The target is a DUF3263 domain-containing protein: MLTDRDIHMLDFERRWWRDPSAKREAIRSEFGVSPVRYFQQLNNLISQPDALDYDPVLVRMLLRRRDG

The starting binder is a nanobody of 126 residues: QVQLVESGGGLVQAGGSLRLSCAASGRTSSLASMGWFRQAQGKEREFVATIFVGSGYAYYTNSVKGRFTISRDDATNTVYLQMNSLKPEDTAIYYCAARVTDGAPYFREADGYDYWGQGTQVTVSS

Predicted complex (target, then binder):
């Protein structure tokens, strides 16, 4: 079952971020972790079946990006 | 550390609109999100809406979706709740709340919020 933070992390990735610096700063402020740690957490999250159920298009895209 | 001051409450007829404001001051750079809760007489405080300060992403309780809009002015650290199509069941004290950056996961639950305003009364008459 996804937490509020998990849902916010997926929604956060759904947005188009033009400026990578702005994305990194928003990660620190909204999730309270470094960008490196955030992406580790995101990588674990998108493996969960509940994440796929929440937003299949996004999660499949993120899985392709992670797995290459 | 962070002080929150609400304004804009009042009495309004059903179908009417109000705009609430919440000005944040103090150490606001540590905030992850700001939002609104409400408490009707005899009920527990319930989540209304929150907005994340970096992304601007907003979340709403189901009963207000399409009627309420939360927004934020970065320059003034002020959050607004535009309440349209008000119903008598929206009558409550509305509290501004702020959540710090430390990664707290619970933006729909009151326990996840670190700072609270004193509340502003909204009364919707039929």
């Amino acid at each position: 079952m996804l937490t509020d933070r998990d849902i916010h992390m997926l929604d956060f990735e759904r947005r188009w971020w033009r400026d990578p610096s702005a994305k990194r700063e928003a990660i620190r402020s909204e999730f309270g972790v470094s960008p490196v740690r955030y992406f580790q957490q995101l990588n674990n999250l998108i493996s969960q079946p509940d994440a796929l159920d929440y937003d299949p298009v996004l999660v499949r895209m993120l899985l392709r990006r992670r797995d290459g | 550390q962070v002080q929150l001051v609400e304004s804009g409450g009042g009495l309004v007829q059903a179908g009417g609109s109000l705009r609430l404001s919440c000005a944040a001051s103090g150490r606001t750079s540590s905030l992850a999100s700001m939002g609104w809760f409400r408490q009707a007489q005899g009920k527990e405080r319930e989540f209304v809406a929150t907005i994340f300060v970096g992304s601007g992403y907003a979340y709403y309780t189901n009963s207000v979706k399409g009627r309420f809009t939360i927004s934020r002015d970065d320059a003034t650290n002020t959050v607004y709740l535009q309440m349209n199509s008000l119903k008598p069941e929206d009558t409550a004290i509305y509290y501004c709340a702020a959540r710090v950056t430390d990664g707290a996961p619970y933006f729909r639950e009151a326990d996840g919020y670190d700072y609270w305003g004193q509340g502003t009364q909204v009364t919707v008459s039929s």

Residues are numbered sequentially along each chain, not by an antibody scheme. Every structure and outcome here is a computer prediction, and none has been measured in an experiment.

The site is mostly helical and rich in charged residues. The binder's CDR2 loop lies against the target's His8, Asp11, Phe12, Arg15, Trp17 and Glu30, while CDR3 reaches the target's Asp4, Arg5, Ser29 and Gly32. Swaps always name binder residues, and each step starts from the best design so far.

What does Ala32→Tyr/Phe52→Leu/Gly54→Lys do? Ala32 grazes the target's Ser29 and Glu30, Phe52 packs against its His8 and Glu30, and the Gly54 backbone hydrogen-bonds to that same glutamate.

Result: Predicted affinity decreases sharply, and no reliable pose emerges, so new contacts cannot be read. Losing an aromatic ring while enlarging two small residues may spoil the fit around the target's Glu30.

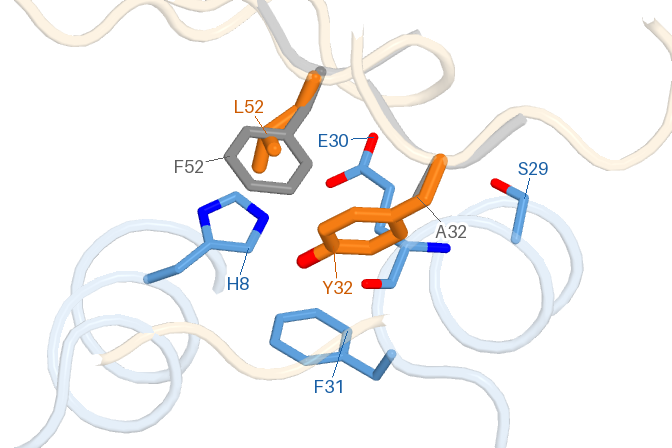
Phe52→Leu and Ala32→Tyr overlaid on the earlier pose by the target's His8 and Glu30, with old side chains gray, new ones orange and target residues blue. Throughout, dashed lines are the polar contacts of just the one model drawn; the text goes by what most predictions agree on, which may be fewer bonds.

How does Pro105→Gly/Phe107→Pro/Arg108→Thr fare in CDR3? Pro105 shares a backbone hydrogen bond with the target's Arg5. Phe107 and Arg108 each pack on its Asp4 and bond to it through their backbones, and Arg108 adds a salt bridge.

Result: The variant is predicted to bind far worse, with no dependable placement. Proline lacks a backbone NH and threonine lacks a charge, so the hold on the target's Asp4 probably suffers.

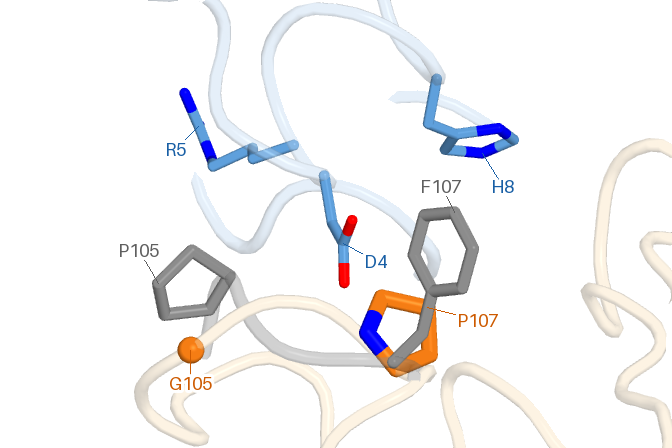
Phe107→Pro and Pro105→Gly overlaid on the earlier pose near the target's Asp4 and Arg5.

What about Phe52→Leu/Ser55→Asn/Tyr57→Arg in CDR2? Phe52 rests on the target's His8 and Glu30. Ser55 packs against its Phe12 and Trp17 and hydrogen-bonds to its Arg15 and Glu30, while Tyr57 lies on its Asp11 and Arg15 and bonds to its Arg14.

Result: Predicted binding is greatly reduced, and the pose is uncertain. Asparagine may crowd the serine's niche, and the new arginine would face two target arginines.

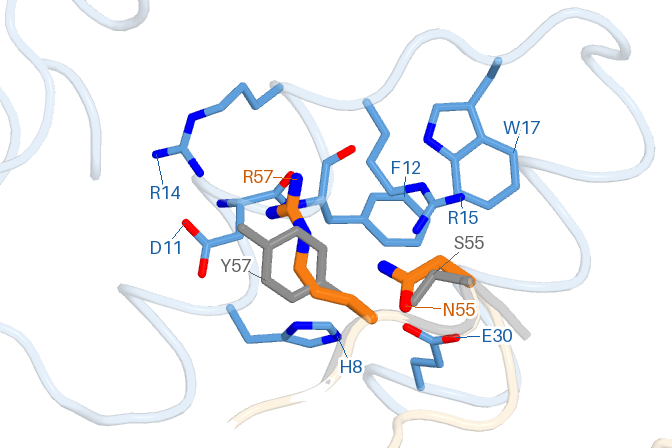
Ser55→Asn and Tyr57→Arg overlaid on the earlier pose around the target's Phe12, Arg15 and Glu30.

Where does Asp102→Gly/Pro105→Ser/Phe107→Pro lead? Asp102 has no lasting contact, whereas Pro105 and Phe107 make backbone bonds to the target's Arg5 and Asp4, respectively.

Result: This is predicted to weaken binding severely, leaving no credible pose. Moving a proline and adding a glycine could reshape the loop that presents those backbone groups.

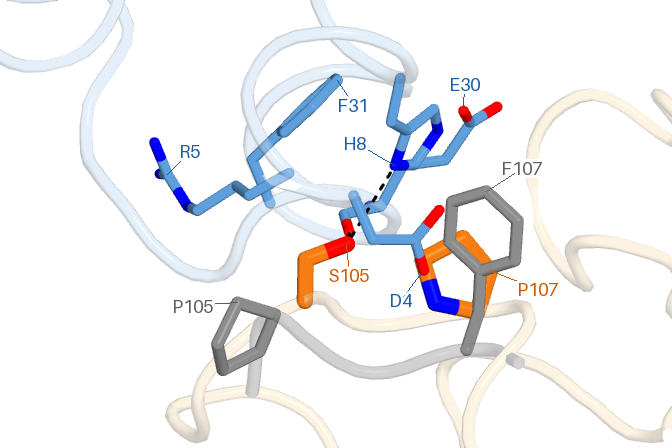
Pro105→Ser and Phe107→Pro near the target's Asp4, Arg5 and His8.

What happens with Ala32→Leu/Phe107→Pro/Arg108→Thr? Ala32 skims the target's Ser29 and Glu30, and the other two hold its Asp4.

Result: Predicted affinity decreases steeply, without a settled pose. Pro105 stays this time, so keeping it is not enough. Lost bonds to the target's Asp4 are a plausible cause, though the leucine may contribute.

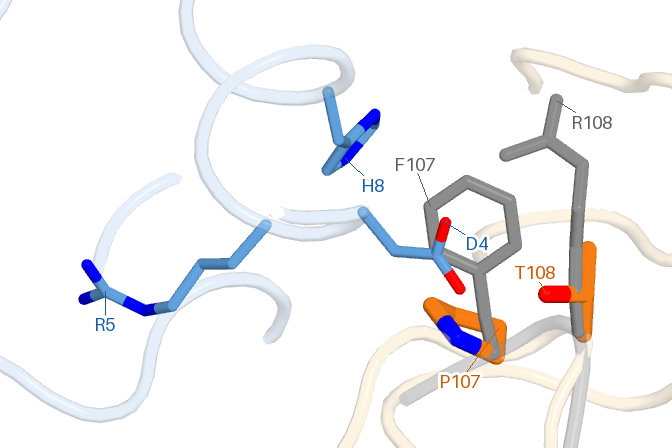
Phe107→Pro and Arg108→Thr overlaid on the earlier pose beside the target's Asp4.

How does the binder respond to Leu31→Ile/Tyr59→His? Leu31, in CDR1, just brushes the target's Ser29. Tyr59 both packs against and hydrogen-bonds to its His8 and Asp11.

Result: It is predicted to bind much worse and cannot be placed with confidence. The likelier cause is position 59, since histidine is too short to put a polar group where the tyrosine hydroxyl sits.

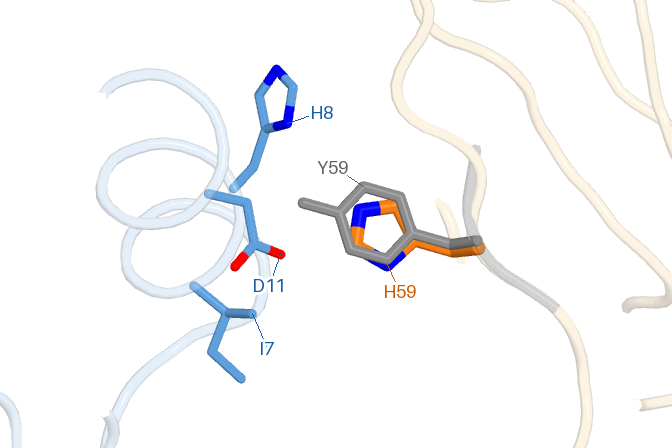
Tyr59→His beside the target's Ile7, His8 and Asp11.

What follows from Tyr59→Leu/Thr101→Ser/Phe107→Tyr? Tyr59 engages the target's His8 and Asp11, and Phe107 its Asp4. Thr101 bonds to the backbone of the target's Ser29 and packs on that residue and Gly32.

Result: Predicted binding is heavily reduced, and no clear pose forms. A leucine side chain cannot replace tyrosine's hydrogen bonds, though the other swaps may matter too.

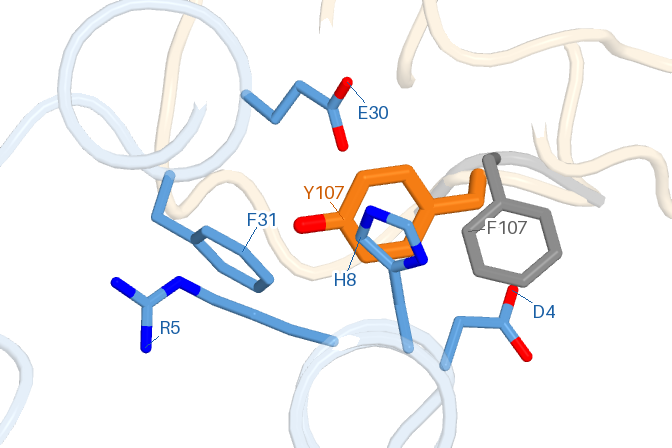
Phe107→Tyr overlaid on the earlier pose near the target's Asp4, Arg5 and His8.

What does Thr101→Asn/Asp102→Asn/Gly103→Ala bring? Thr101 meets the target's Ser29 and Gly32, Asp102 has no regular partner, and Gly103 grazes the target's Arg5 and Phe31.

Result: Predicted affinity increases, and all three swaps carry forward. Asn101 now bonds to the backbone of the target's Arg28 while packing on its Ser29. Asn102 brushes the target's Phe31 and Gly32, and Ala103 keeps the glycine's light contacts. The amide's longer reach or the removal of a charge may help, but the effects cannot be separated.

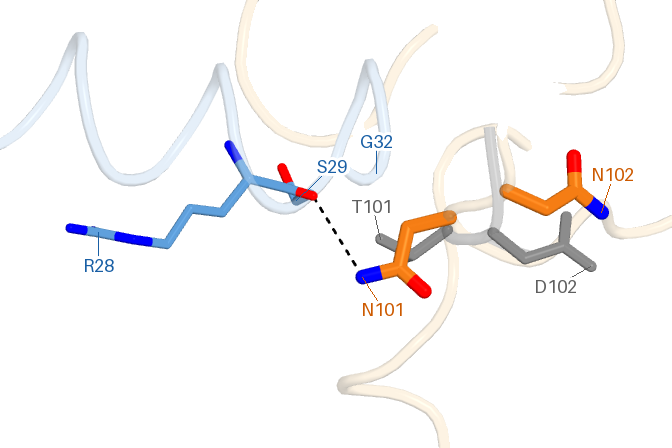
Thr101→Asn and Asp102→Asn near the target's Arg28, Ser29 and Gly32.

How about Leu31→His/Phe52→Gln/Tyr57→Arg? Leu31 skims the target's Ser29, Phe52 covers its His8 and Glu30, and Tyr57 now packs only on its Asp11.

Result: The swaps are predicted to weaken binding greatly, with no trustworthy pose. Two flat rings give way to flexible polar chains, which probably pack less well against the helices.

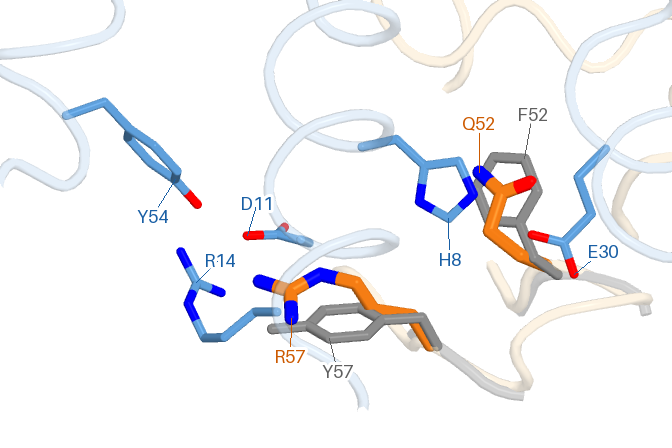
Tyr57→Arg and Phe52→Gln overlaid on the earlier pose near the target's His8, Asp11 and Glu30.

What comes of Ala32→His/Ser55→Lys/Phe107→His? Ala32 now packs on the target's Glu30, Ser55 nestles among its Phe12, Arg15, Trp17 and Glu30, and Phe107 holds its Asp4.

Result: Predicted affinity decreases drastically, and the pose is unresolved. Lysine may be too long for the serine's place and would bring positive charge near the target's Arg15.

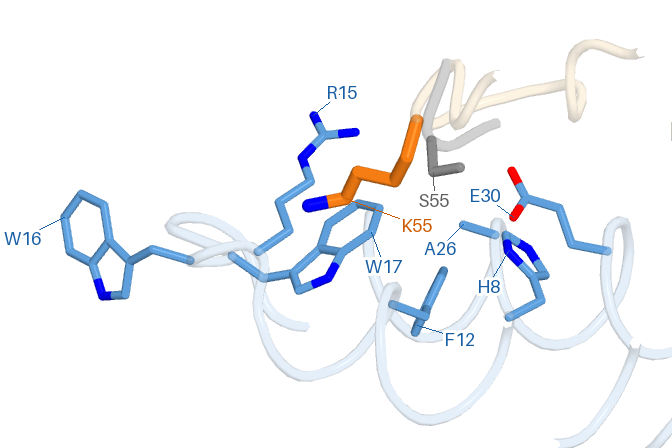
Ser55→Lys overlaid on the earlier pose among the target's Phe12, Arg15, Trp17 and Glu30.

What is the effect of Phe52→His/Ala103→Trp? Phe52 packs against the target's His8 and Glu30, while Ala103 lightly meets its Arg5 and Phe31.

Result: This pair is predicted to bind far worse, with no convincing placement. Histidine offers a smaller, more polar ring, and tryptophan may not fit where alanine does. Either could be responsible.

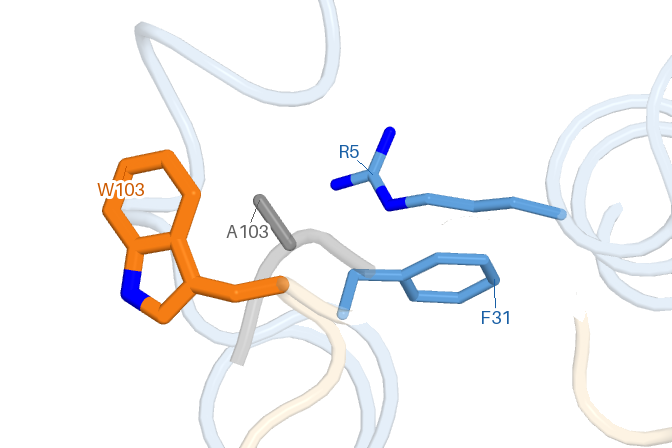
Ala103→Trp overlaid on the earlier pose by the target's Arg5 and Phe31.

Where does Asn102→Asp/Pro105→Gly take the design? Asn102 grazes the target's Phe31 and Gly32. Pro105 now packs on its Thr3 and makes backbone bonds with its Asp4 and Arg5.

Result: Predicted binding is reduced. Asp102 only brushes the target's Phe31, and Gly105 has no steady contact. The backbone bonds from Phe107 and Arg108 to the target's Asp4 also vanish, as does the bond from Tyr59 to its His8. This suggests that proline's rigidity organizes its neighbors, although the restored charge may also count.

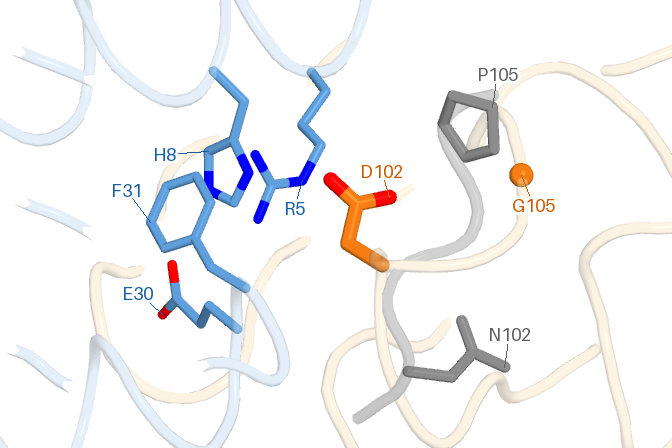
Asn102→Asp and Pro105→Gly, with the old binder overlaid on the new pose, near the target's Arg5 and Phe31.

How does Ala32→Leu/Ala103→Arg/Pro105→Gly turn out? Ala32 rests on the target's Glu30, Ala103 skims its Arg5 and Phe31, and Pro105 lies along its Thr3, Asp4 and Arg5.

Result: Predicted affinity decreases sharply, and no firm pose remains. Besides a looser loop, the variant may suffer from crowding at position 32 or from repulsion between Arg103 and the target's Arg5.

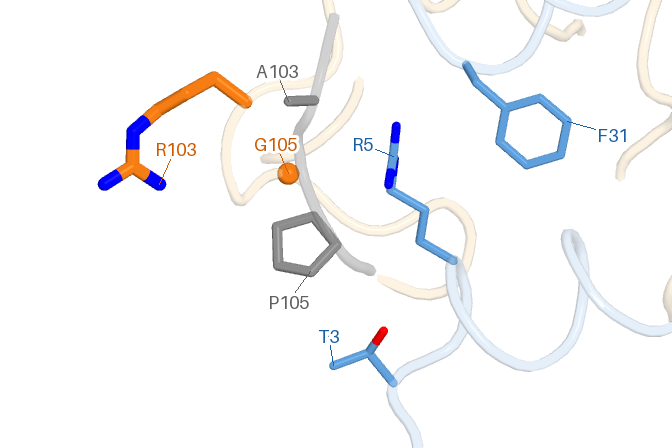
Pro105→Gly and Ala103→Arg overlaid on the earlier pose near the target's Thr3, Arg5 and Phe31.

What does Gly54→Gln/Tyr57→Phe change? Gly54 offers a backbone bond to the target's Glu30, and Tyr57 packs on its Asp11.

Result: The pair is predicted to strengthen binding and joins the best design so far. Gln54 keeps the backbone bond and adds packing on the target's Ala26, Ser29 and Glu30. Phe57 spreads across the target's His8, Asp11, Phe12 and Arg15. Broader packing probably explains the gain, though neither swap is tested alone.

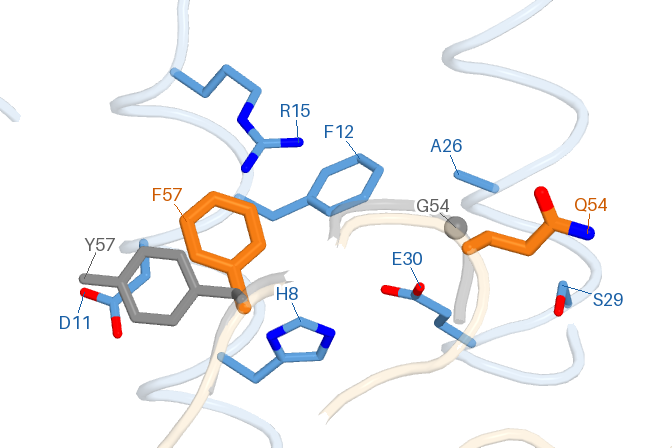
Tyr57→Phe and Gly54→Gln against the target's His8, Asp11, Phe12, Arg15, Ala26 and Glu30.

What happens with Val53→Met/Gln54→Thr/Tyr59→Ile? Val53 grazes the target's Glu30, Gln54 lies on its Ala26, Ser29 and Glu30, and Tyr59 bonds to its His8 and Asp11.

Result: Predicted binding is much reduced, and the pose is unreliable. Isoleucine cannot make tyrosine's side-chain hydrogen bonds, and the shorter, branched threonine may give up glutamine's packing.

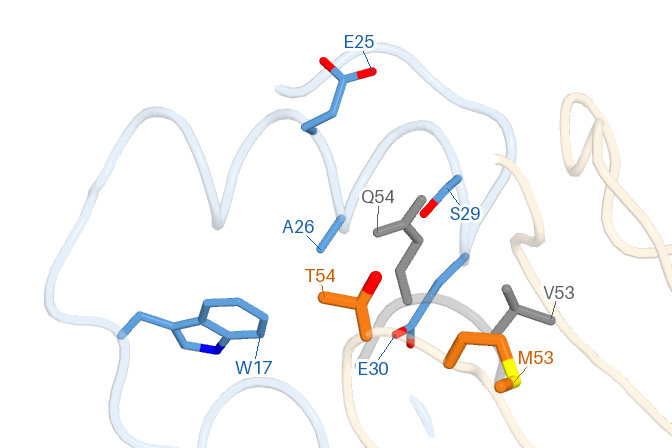
Gln54→Thr and Val53→Met near the target's Ala26, Ser29 and Glu30.

How does Leu31→Ile/Asn102→Ile/Tyr106→Glu fare? Leu31 brushes the target's Ser29, Asn102 has no steady partner at this point, and Tyr106 packs on the target's Thr3 and Asp4.

Result: The variant is predicted to bind better, and all three swaps are kept. Ile102 packs on the target's Glu30, Phe31 and Gly32, plausibly supplying useful nonpolar contact. Glu106 retains the tyrosine's packing partners and bonds to the backbone of the target's Asp4, despite their like charges. Pro105 loses its bond to that aspartate but gains packing on the target's Arg5. Ile31 still only brushes the target's Ser29, which points to Tyr59→His as the trouble in the earlier step that paired them.

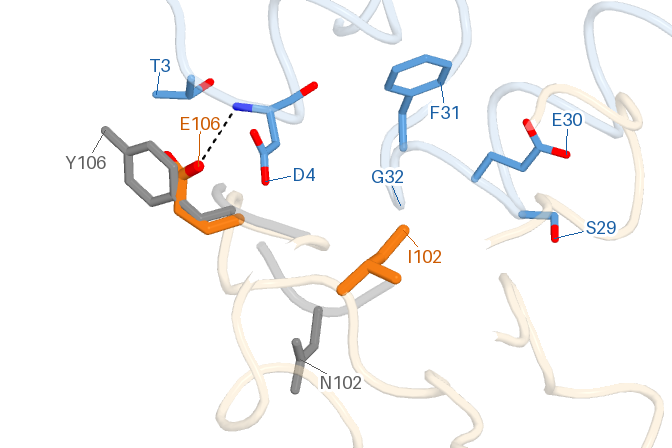
Tyr106→Glu and Asn102→Ile by the target's Thr3, Asp4, Glu30, Phe31 and Gly32.

What about Ser55→His/Tyr59→Asn/Phe107→Arg? Ser55 sits among the target's Phe12, Arg15, Trp17 and Glu30, Tyr59 bridges its His8 and Asp11, and Phe107 holds its Asp4.

Result: Predicted affinity decreases greatly, with no secure pose. Histidine may be too bulky at 55 and asparagine too short at 59, and any attraction between Arg107 and the target's Asp4 is not enough to compensate.

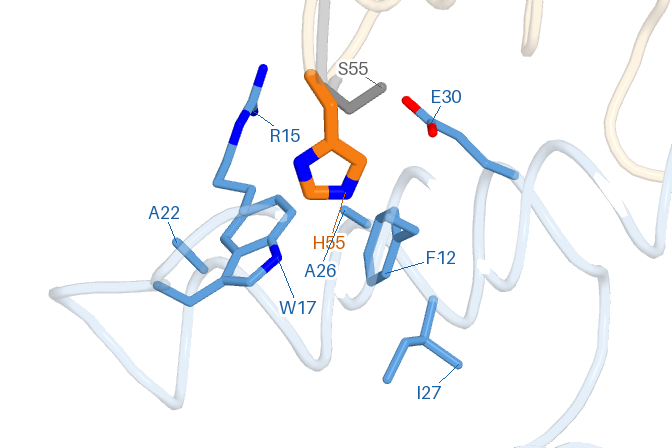
Ser55→His overlaid on the earlier pose near the target's Phe12, Arg15, Trp17 and Glu30.

The best design overall carries Leu31→Ile/Gly54→Gln/Tyr57→Phe/Thr101→Asn/Asp102→Ile/Gly103→Ala/Tyr106→Glu. It has a confidently modelled interface and is predicted to bind far better than the starting nanobody.

Its sequence is: QVQLVESGGGLVQAGGSLRLSCAASGRTSSIASMGWFRQAQGKEREFVATIFVQSGFAYYTNSVKGRFTISRDDATNTVYLQMNSLKPEDTAIYYCAARVNIAAPEFREADGYDYWGQGTQVTVSS

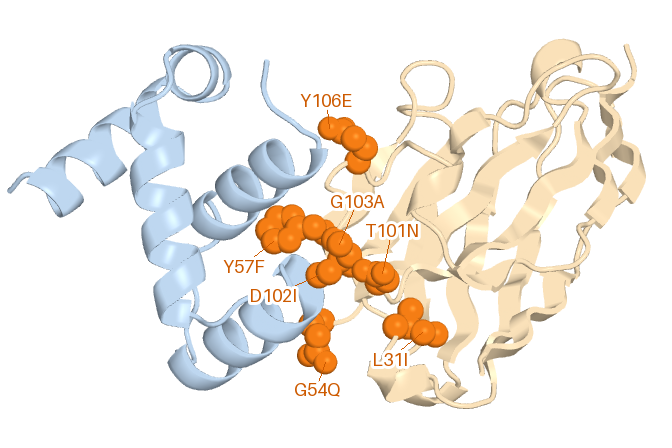
The whole final complex, with the target pale blue, the binder pale orange and side chains that differ from the start as orange spheres.

What does this target want from a binder? In CDR2, the predictions favor phenylalanine at 52 against the target's His8 and Glu30, a small hydrogen-bonding serine at 55, and tyrosine at 59 to reach the target's His8 and Asp11. Glutamine at 54 and phenylalanine at 57 extend the packing. In CDR3, they favor a rigid Pro105, with Phe107 and Arg108 presenting backbone bonds and a salt bridge to the target's Asp4. Nonpolar Ile102 suits the surface around the target's Phe31, and Asn101 and Glu106 each come with a new bond to the target's backbone.

The predictions disfavor designs with bulky residues at binder positions 32, 55 or 103, arginine at 57, glycine at 105, proline at 107, or replacements for Phe52 or Tyr59. Because swaps always come in groups, these warnings are inferences about combinations. The predicted gains come from adding contacts around the main anchors while leaving those anchors in place.